Antibody Fv variants against a Pseudomonas DUF6508 domain-containing protein

The surface this antibody Fv covers on its target, a DUF6508 domain-containing protein from Pseudomonas, is built from several helices and the loops beside them. It includes a largely hydrophobic helix near the N-terminus, a loop bearing a tryptophan, and a charged stretch of arginines and acidic residues. None of the binders here has been made or assayed, and both the structures and the binding effects are predictions.

Target sequence: MGFLKRVKGLFAKPEVAAQAWPGPAEIDELLAYLPLLYPGGGAIRTSEVHGDNPWPVYVPVVTDFFAVLARDCWQDLGYSIEAGHVVRDDPARLDHADLAQLRSQLTYCCRGERFCDGHWRAMIEQGHVLRILQRLEQLR

Starting design: VH: QVQLVQSGAEVKKPGSSVKVSCKASGYLFEKFDISWVRQAPGQGLEWIGGIETLLGGTNYNAKFQGRVTITVDKSTTTAYMELSSLRSEDTAVYFCARGKFPGHHYLMDVWGQGTTVTVSS VL: DIQMTQSPSSLSASVGDRVTITCKASQSISSYLAWYQQKPGKAPKFLIYAASTRFSGVPDRFSGSGSGTDFTLTISSLQPEDFATYFCQQTFDMPFTFGQGTKLEIK

Folding the sequences together gives this model.
Amino acid sequence: MGFLKRVKGLFAKPEVAAQAWPGPAEIDELLAYLPLLYPGGGAIRTSEVHGDNPWPVYVPVVTDFFAVLARDCWQDLGYSIEAGHVVRDDPARLDHADLAQLRSQLTYCCRGERFCDGHWRAMIEQGHVLRILQRLEQLR
Amino acid sequence: QVQLVQSGAEVKKPGSSVKVSCKASGYLFEKFDISWVRQAPGQGLEWIGGIETLLGGTNYNAKFQGRVTITVDKSTTTAYMELSSLRSEDTAVYFCARGKFPGHHYLMDVWGQGTTVTVSS
Amino acid sequence: DIQMTQSPSSLSASVGDRVTITCKASQSISSYLAWYQQKPGKAPKFLIYAASTRFSGVPDRFSGSGSGTDFTLTISSLQPEDFATYFCQQTFDMPFTFGQGTKLEIK
Repeated sequence: MGFLKRVKGLFAKPEVAAQAWPGPAEIDELLAYLPLLYPGGGAIRTSEVHGDNPWPVYVPVVTDFFAVLARDCWQDLGYSIEAGHVVRDDPARLDHADLAQLRSQLTYCCRGERFCDGHWRAMIEQGHVLRILQRLEQLR
Repeated sequence: QVQLVQSGAEVKKPGSSVKVSCKASGYLFEKFDISWVRQAPGQGLEWIGGIETLLGGTNYNAKFQGRVTITVDKSTTTAYMELSSLRSEDTAVYFCARGKFPGHHYLMDVWGQGTTVTVSS
Repeated sequence: DIQMTQSPSSLSASVGDRVTITCKASQSISSYLAWYQQKPGKAPKFLIYAASTRFSGVPDRFSGSGSGTDFTLTISSLQPEDFATYFCQQTFDMPFTFGQGTKLEIK
């Protein structure tokens, strides 16, 4: 049995967020990270494995970005891990994504680190975050 | 640096409720879970339940289902555990602990100092 | 719920002794087992996860072993600061249950 299948039901009922949707200011705040995470178009170095921790130690811009994504307006309580995988593996699906679909993908990017150390690194360095933010910029 | 600081000791009457707070600092609160564990005098540790702080999903030990509510306030990085319909056997030290799944194994690496709750008539 | 049974419930030992504490699960938990140390009046201190992996800062005299249902914590040369109560905890399925504890006392 895979790890994600075993832990999928942990803490089975997420609480409903008080604020459900990002407005123009929240979208602008998130898009400010596009040049910070991708200076010159390529991903920054996101983390180093140091010292005593069995998990990555992320650089501040990465932790700040995911702290913004942890706000209620960006969290899709109905997101699907399986749908997240599908879009990650077929990024052309982002070409016509609406804001709701982008929000679900951002939740997938944000929440995956809880279950898989290095998920944030993978989402940034493999360009999944880049593609989501570029599409979000088009919708603005 | 990483720290969980709990609210102070409580003395309660049977049938009342208690709400214990757990203020987290020094780390990204939403990346980690918060679990609550209690220990009656001279007894072992008992897992009460936990909360995934990012989205607020909870799981409770069935022994406490219906009497316990665990919540978080992300803006103050504080977790709460409320236990209702208190009985004398609920007298214990209540701990909060930070949880995470490194390499698929759940661990509780940082603990609060504990909050003594005494239930007496 | 998965029951965790520790043995012995208590033991007395001298500084320098090798000490072994066992923990049995009521069903297979693979390697999803953690060990904690607790001194009187203090919160538990995390020692070992994944049955055998020492957490950061834990002295190498502490070692864990086992998988499935039978697990062991070993202290290879007991130090004065090691007199405490030790708990195992399964992390295979919720509720994450603890063993009843093993009190290690100075002889």

Binder residues carry H: for the heavy chain or L: for the light chain, and residues without a prefix belong to the target. Numbering runs sequentially along each chain and follows no antibody scheme. Each variant is built on the current lead, initially the starting design, and compared with it.

The first variant is H:Leu54→His in CDR-H2, where the leucine rests against Ala70 and Cys110. It is predicted to bind worse and is set aside. The model cannot place this variant with confidence, so its contacts are unknown, but a polar imidazole plausibly suits these small, nonpolar neighbours less well than an aliphatic chain does.

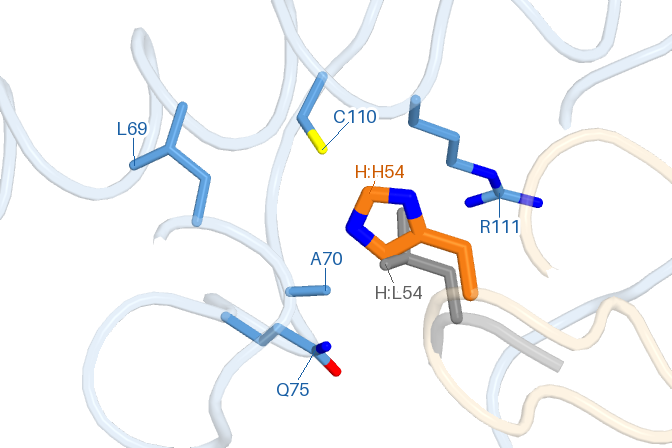
H:Leu54→His, with the old side chain in gray, the new one in orange, and target residues Leu69, Ala70, Gln75, Cys110 and Arg111 in blue. Throughout, dashed lines are the polar contacts of just the one model drawn; only those that persist from model to model count as bonds in the text.

H:Asp109→Tyr replaces a CDR-H3 aspartate that only grazes Trp55. Computed binding goes down, and the aspartate stays. No reliable pose is available, and so faint a contact does not explain the loss. Residues at the base of CDR-H3 often support the loop's shape, so the effect may be indirect.

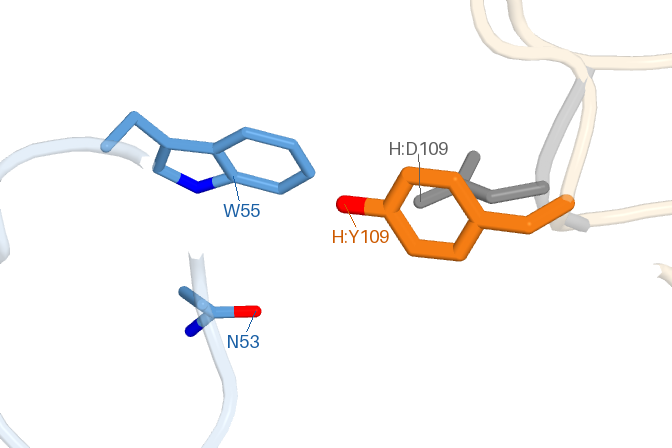
H:Asp109→Tyr, laid onto the earlier design's pose, near Asn53 and Trp55.

H:Leu55→Glu in CDR-H2 comes together with H:Arg98→Met in CDR-H3. The leucine lies against Gln75 and Arg111, while the arginine hardly reaches Trp55. The pair is a predicted loss and is dropped. Its binding geometry is uncertain. Lost nonpolar packing at H:55 or a disturbed loop base at H:98 could each be responsible.

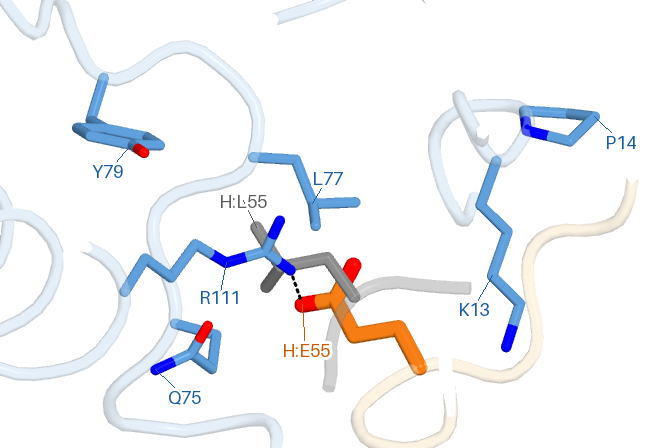
H:Leu55→Glu among Lys13, Pro14, Gln75, Leu77, Tyr79 and Arg111.

H:Pro102→His and H:His104→Gly both alter CDR-H3. The proline has marginal contact with Asp117, and H:His104 meets Phe3 while its backbone hydrogen-bonds to Arg6. Predicted affinity rises, and this variant becomes the current lead. H:His102 packs against Pro54 and Trp55 and hydrogen-bonds to Asp117, while H:Gly104 retains the backbone bond to Arg6. Elsewhere, H:Phe101 reaches Val7, and both H:Asp109 and L:Phe55 settle against Trp55. A more flexible loop may fit more closely around the tryptophan, though neither replacement can be credited alone.

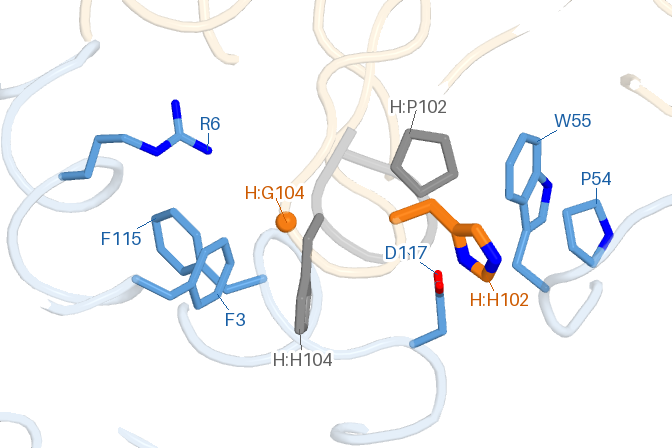
H:Pro102→His and H:His104→Gly with Phe3, Arg6, Pro54, Trp55 and Asp117.

The next variant combines H:Glu30→Phe in CDR-H1 with L:Met94→Leu in CDR-L3. The glutamate has no lasting contact with the target, and the methionine covers Leu10 and Phe11. It is predicted to bind better, and both replacements are carried forward. H:Phe30 lies across Phe66, Ala67, Ala70 and Trp120, whereas L:Leu94 holds only Leu10. H:Asp109 slips off Trp55, and L:Ser56 loses a hydrogen bond to the Asp52 backbone. Covering a hydrophobic helical patch with an aromatic ring is a likely source of the gain, but the pairing leaves that unproven.

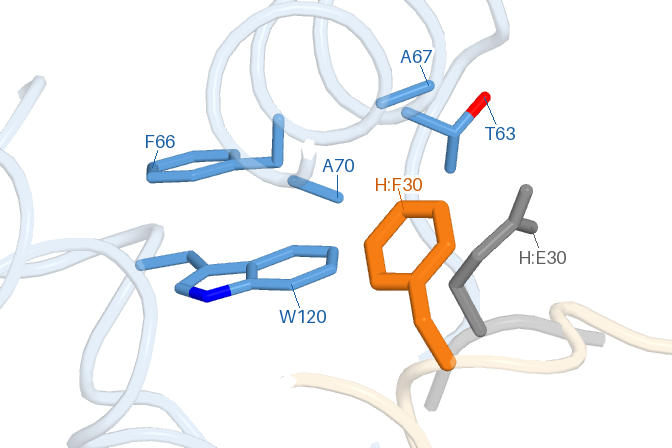
H:Glu30→Phe beside Thr63, Phe66, Ala67, Ala70 and Trp120.

H:Asp33→Asn is paired with L:Leu94→Arg. The CDR-H1 aspartate forms a salt bridge with Arg114, and the leucine touches Leu10. Computed binding goes down sharply, so neither is kept. H:Asn33 offers Arg114 a hydrogen bond in place of the salt bridge, L:Arg94 bonds to the Gly9 backbone, and H:His102 comes away from Trp55. New contacts elsewhere, including H:Phe101 on Phe11, do not compensate. The cost may come from neutralizing the partner of Arg114, from putting a charge beside a hydrophobic helix, or from both.

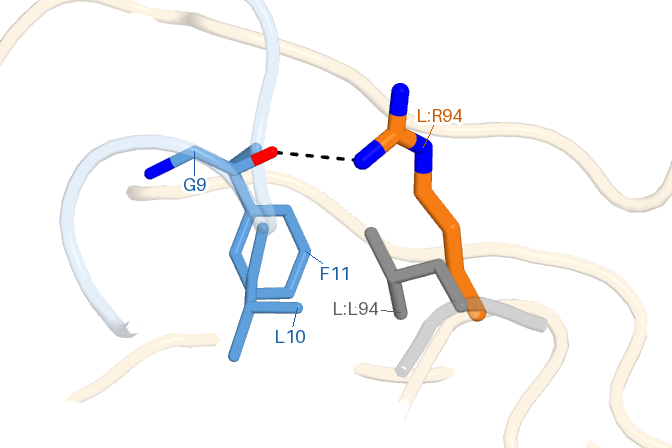
L:Leu94→Arg next to Gly9, Leu10 and Phe11.

H:Leu54→Val shortens a residue that now contacts Ala70, Cys110 and Arg111 and bonds through its backbone to Gln75. Predicted affinity is about the same, and the leucine remains. Valine sits against Ala70 and Gln75. H:Phe30 loses Phe66 and Trp120, while L:Ser56 regains its bond to Asp52. Taken with the histidine variant, this suggests that aliphatic character matters more here than exact length.

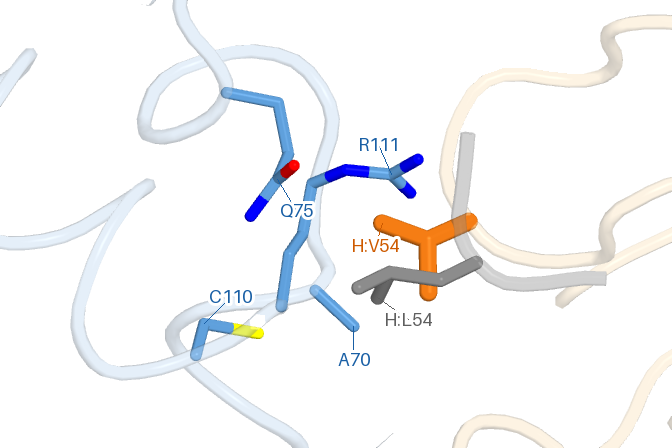
H:Leu54→Val with Ala70, Gln75, Cys110 and Arg111.

H:Phe32→Asp exchanges a CDR-H1 ring that leans on Trp55 for a short acid. Computed binding is essentially unchanged, and the current lead stands. The aspartate finds no stable partner, and H:Lys100 loses its links to Glu113 and Asp117. However, H:Lys31 picks up Trp120 and H:Asp33 picks up Phe11, so the shifts may offset one another.

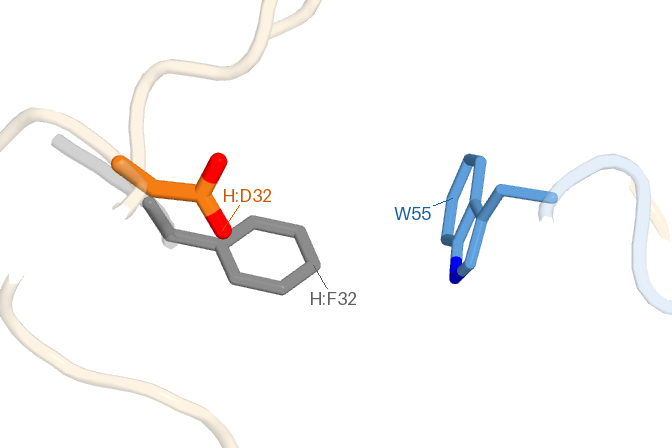
H:Phe32→Asp near Trp55.

H:Leu28→Ser, also in CDR-H1, replaces a leucine lying against Thr63 and Trp120. The result is a predicted gain, and the variant becomes the current lead. Serine keeps both contacts and adds a hydrogen bond to Thr63. H:Lys31 now packs against Trp55, Tyr58 and Trp120, although H:Phe30 gives up Phe66 and Trp120. The smaller side chain probably lets the loop reseat, with its hydroxyl suiting the neighbouring threonine.

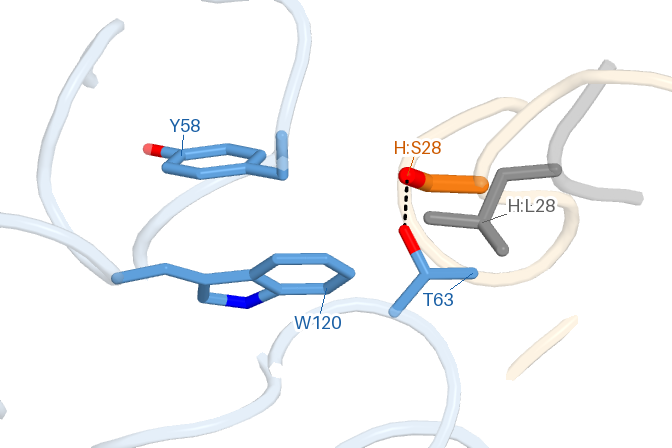
H:Leu28→Ser beside Tyr58, Thr63 and Trp120.

H:Gly50→Tyr in CDR-H2 accompanies H:His102→Ile. The glycine makes no consistent contact, while the histidine engages Pro54, Trp55 and Asp117. By the model, the variant is about as likely to bind, and it is not adopted. Isoleucine preserves the packing on Pro54 and Trp55 but cannot hydrogen-bond to Asp117, and the tyrosine bonds to the Leu10 backbone. Either the histidine's hydrogen bond is dispensable or the tyrosine may make up for it.

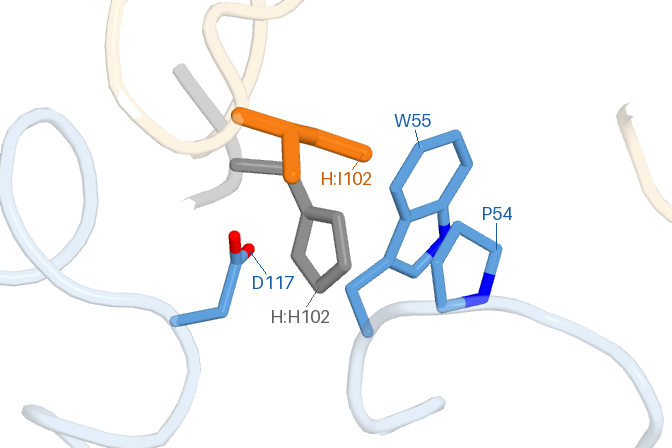
H:His102→Ile with Pro54, Trp55 and Asp117.

H:Lys100→Arg changes a CDR-H3 lysine that lies along Trp55, bonds to the Glu113 backbone and forms a salt bridge with Asp117. Predicted affinity falls, and the lysine is retained. Arginine makes all the same contacts, so these do not explain the drop. In CDR-H1, however, H:Ser28 loses its bond to Thr63, H:Phe30 leaves Ala67 and H:Lys31 leaves Trp55. The larger guanidinium group may be accommodated at that loop's expense.

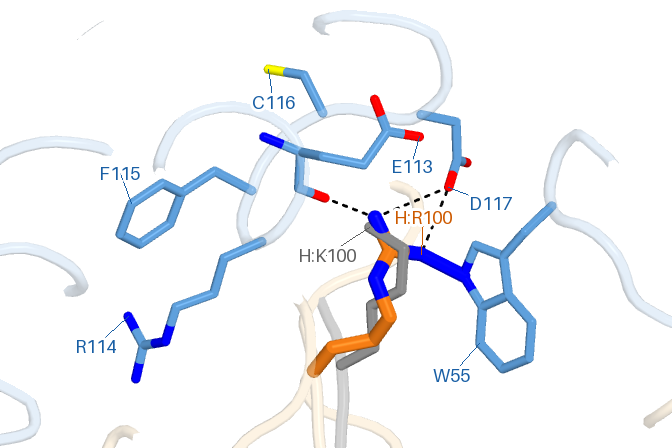
H:Lys100→Arg with Trp55 and the stretch from Glu113 to Asp117.

L:Ser56→Asn alters a CDR-L2 serine that hydrogen-bonds to the Asp52 backbone. Computed binding holds level, and the serine stays. Asparagine keeps the bond and adds packing against Asp52, while H:Thr58 gains a backbone bond to Ala12. Either small polar side chain seems adequate for this loop of the target.

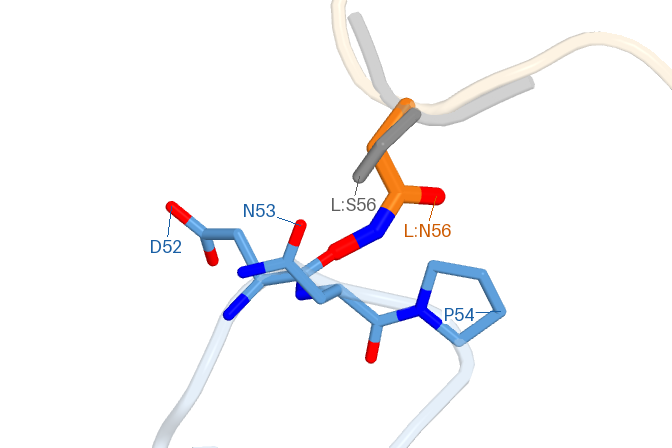
L:Ser56→Asn beside Asp52, Asn53 and Pro54.

H:Lys100→Trp and H:Phe101→Trp change adjacent CDR-H3 residues. The lysine engages Trp55, Glu113 and Asp117, and the phenylalanine touches Val7 and Arg114. This variant is predicted to bind far worse and is discarded. H:Trp100 still meets Trp55 but has neither the hydrogen bond nor the salt bridge, while H:Trp101 spreads onto Phe3 and Leu10 as well. The CDR-H1 contacts lost with H:Arg100 disappear again. That pattern points to excess bulk at H:100, here compounded by lost charge, although H:Trp101 may contribute.

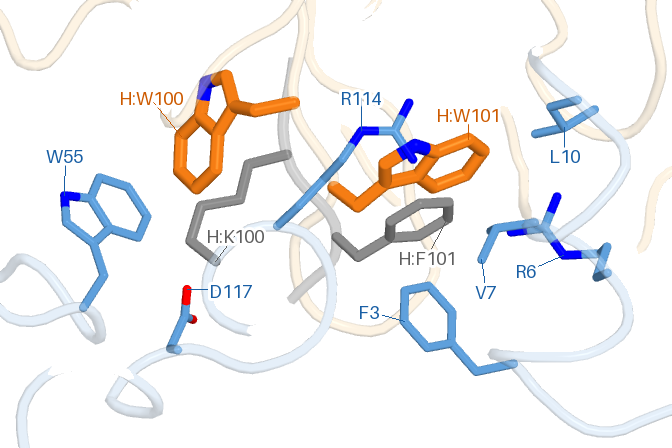
H:Lys100→Trp and H:Phe101→Trp among Phe3, Val7, Leu10, Trp55, Arg114 and Asp117.

H:Phe101→Arg is combined with L:Phe92→Trp in CDR-L3. The heavy-chain ring rests on Val7 and Arg114, and the light-chain ring just brushes Phe3 and Arg6. Predicted affinity hardly moves, leaving the current lead in place. The arginine only skims Val7, Lys8 and Phe115, but L:Trp92 packs against Arg6 and bonds to it through the backbone. New salt bridges from H:Lys31 to Asp117 and from H:Glu52 to Arg114 may also help balance the lost packing.

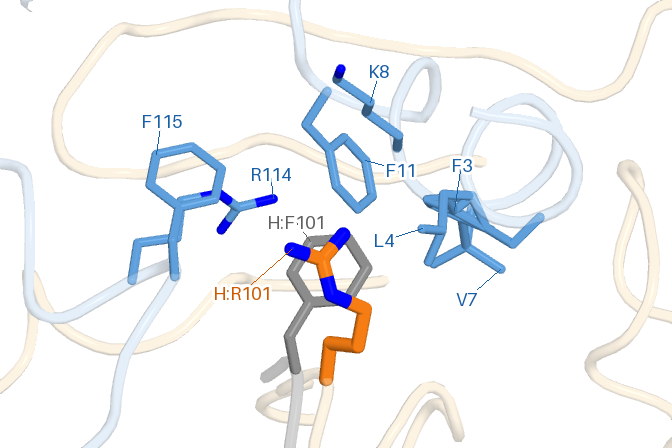
H:Phe101→Arg near Phe3, Val7, Lys8, Phe11, Arg114 and Phe115.

H:Leu54→Ile and H:Gly57→Asn both fall in CDR-H2. The leucine contacts Ala70, Gln75, Cys110 and Arg111, while the glycine is at the limit of contact with Ala12 and Pro14. There is no clear predicted gain or loss, and neither is taken up. Isoleucine reproduces the leucine's contacts, consistent with an aliphatic preference. Asparagine lies against Ala12, Lys13 and Pro14, and H:Leu55 loses Tyr79, in what may be an even trade.

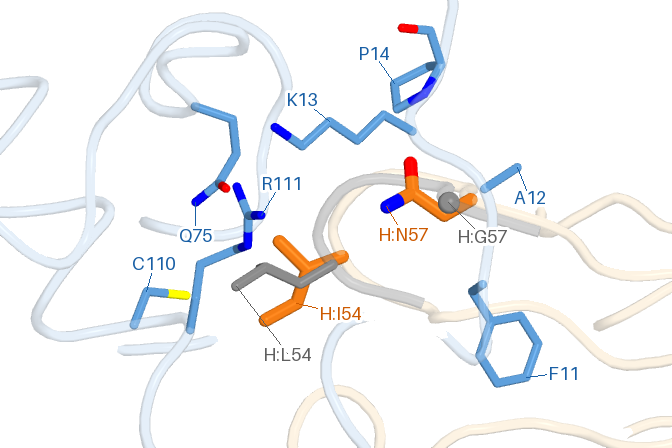
H:Leu54→Ile and H:Gly57→Asn with Ala12, Lys13, Pro14, Gln75, Cys110 and Arg111.

H:Gly104→Leu and L:Leu94→Tyr face the N-terminal helix, where the glycine scarcely meets Phe3 and the leucine sits on Leu10. Computed binding stays about the same, and so the current lead is kept. H:Leu104 covers Phe3 and Val7, and L:Tyr94 reaches Arg6 and Phe11, but H:Leu55 lets go of Gln75 and Tyr79. The helix appears to accept larger uncharged side chains without a net benefit.

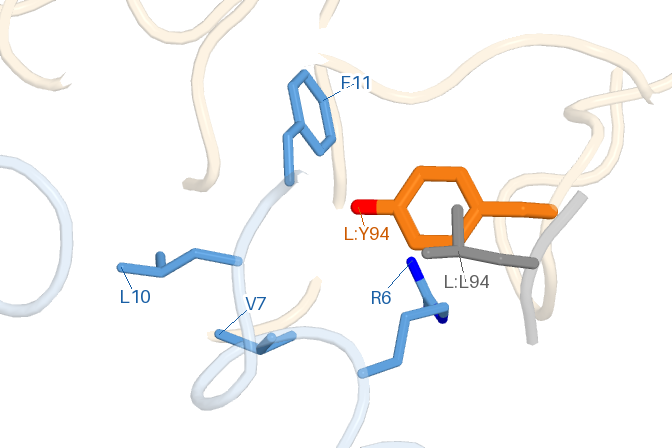
L:Leu94→Tyr beside Arg6, Val7, Leu10 and Phe11.

H:Tyr106→Phe in CDR-H3 comes with L:Tyr32→Arg in CDR-L1. The heavy-chain tyrosine has no persistent target contact, and the light-chain one touches Phe3. The variant is predicted to bind about equally well and is not carried forward. H:Phe106 also stays clear of the target, while L:Arg32 maintains the Phe3 contact, which suggests that this contact does not require a ring.

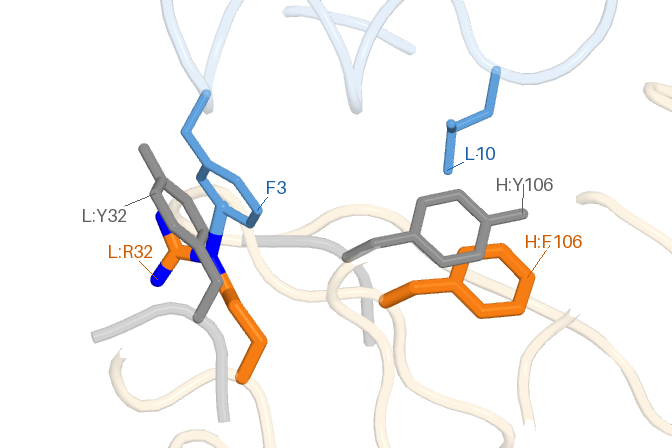
L:Tyr32→Arg and H:Tyr106→Phe with Phe3 and Leu10.

The best design overall carries H:Leu28→Ser, H:Glu30→Phe, H:Pro102→His, H:His104→Gly and L:Met94→Leu. It is predicted to bind far better than the starting design, and its interface is modelled with confidence.

Final design: VH: QVQLVQSGAEVKKPGSSVKVSCKASGYSFFKFDISWVRQAPGQGLEWIGGIETLLGGTNYNAKFQGRVTITVDKSTTTAYMELSSLRSEDTAVYFCARGKFHGGHYLMDVWGQGTTVTVSS VL: DIQMTQSPSSLSASVGDRVTITCKASQSISSYLAWYQQKPGKAPKFLIYAASTRFSGVPDRFSGSGSGTDFTLTISSLQPEDFATYFCQQTFDLPFTFGQGTKLEIK

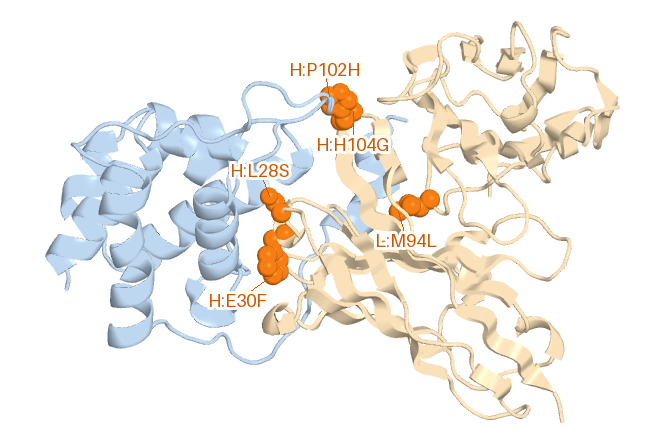
The whole final complex, with the target in pale blue, the binder in pale orange, and side chains that differ from the start as orange spheres.

Against this target, the predictions favor an interface carried mainly by the heavy chain. Trp55 is surrounded by H:Lys31, H:Phe32, H:Lys100, H:His102, H:Leu107, H:Asp109 and L:Phe55. The charged stretch is met by opposite charges: H:Glu52 for Arg111, H:Lys31 for Glu113, H:Asp33 for Arg114 and H:Lys100 for Asp117. Further salt bridges join the framework residue H:Lys74 to Asp72 and L:Asp93 to Arg6.

The predictions also favor a small hydrogen-bonding residue at H:28, an aliphatic one at H:54 and lysine at H:100. On the evidence of paired replacements, they prefer an aromatic ring at H:30, leucine at H:55, a side chain at H:102 that can pack on Pro54 and Trp55, and an uncharged, largely hydrophobic residue at L:94. Extra packing on the N-terminal helix or Asp52 brings no clear computed benefit. The changes to avoid are histidine at H:54, bulkier residues at H:100 and tyrosine at H:109, along with the pairings of H:Glu55 with H:Met98 and H:Asn33 with L:Arg94.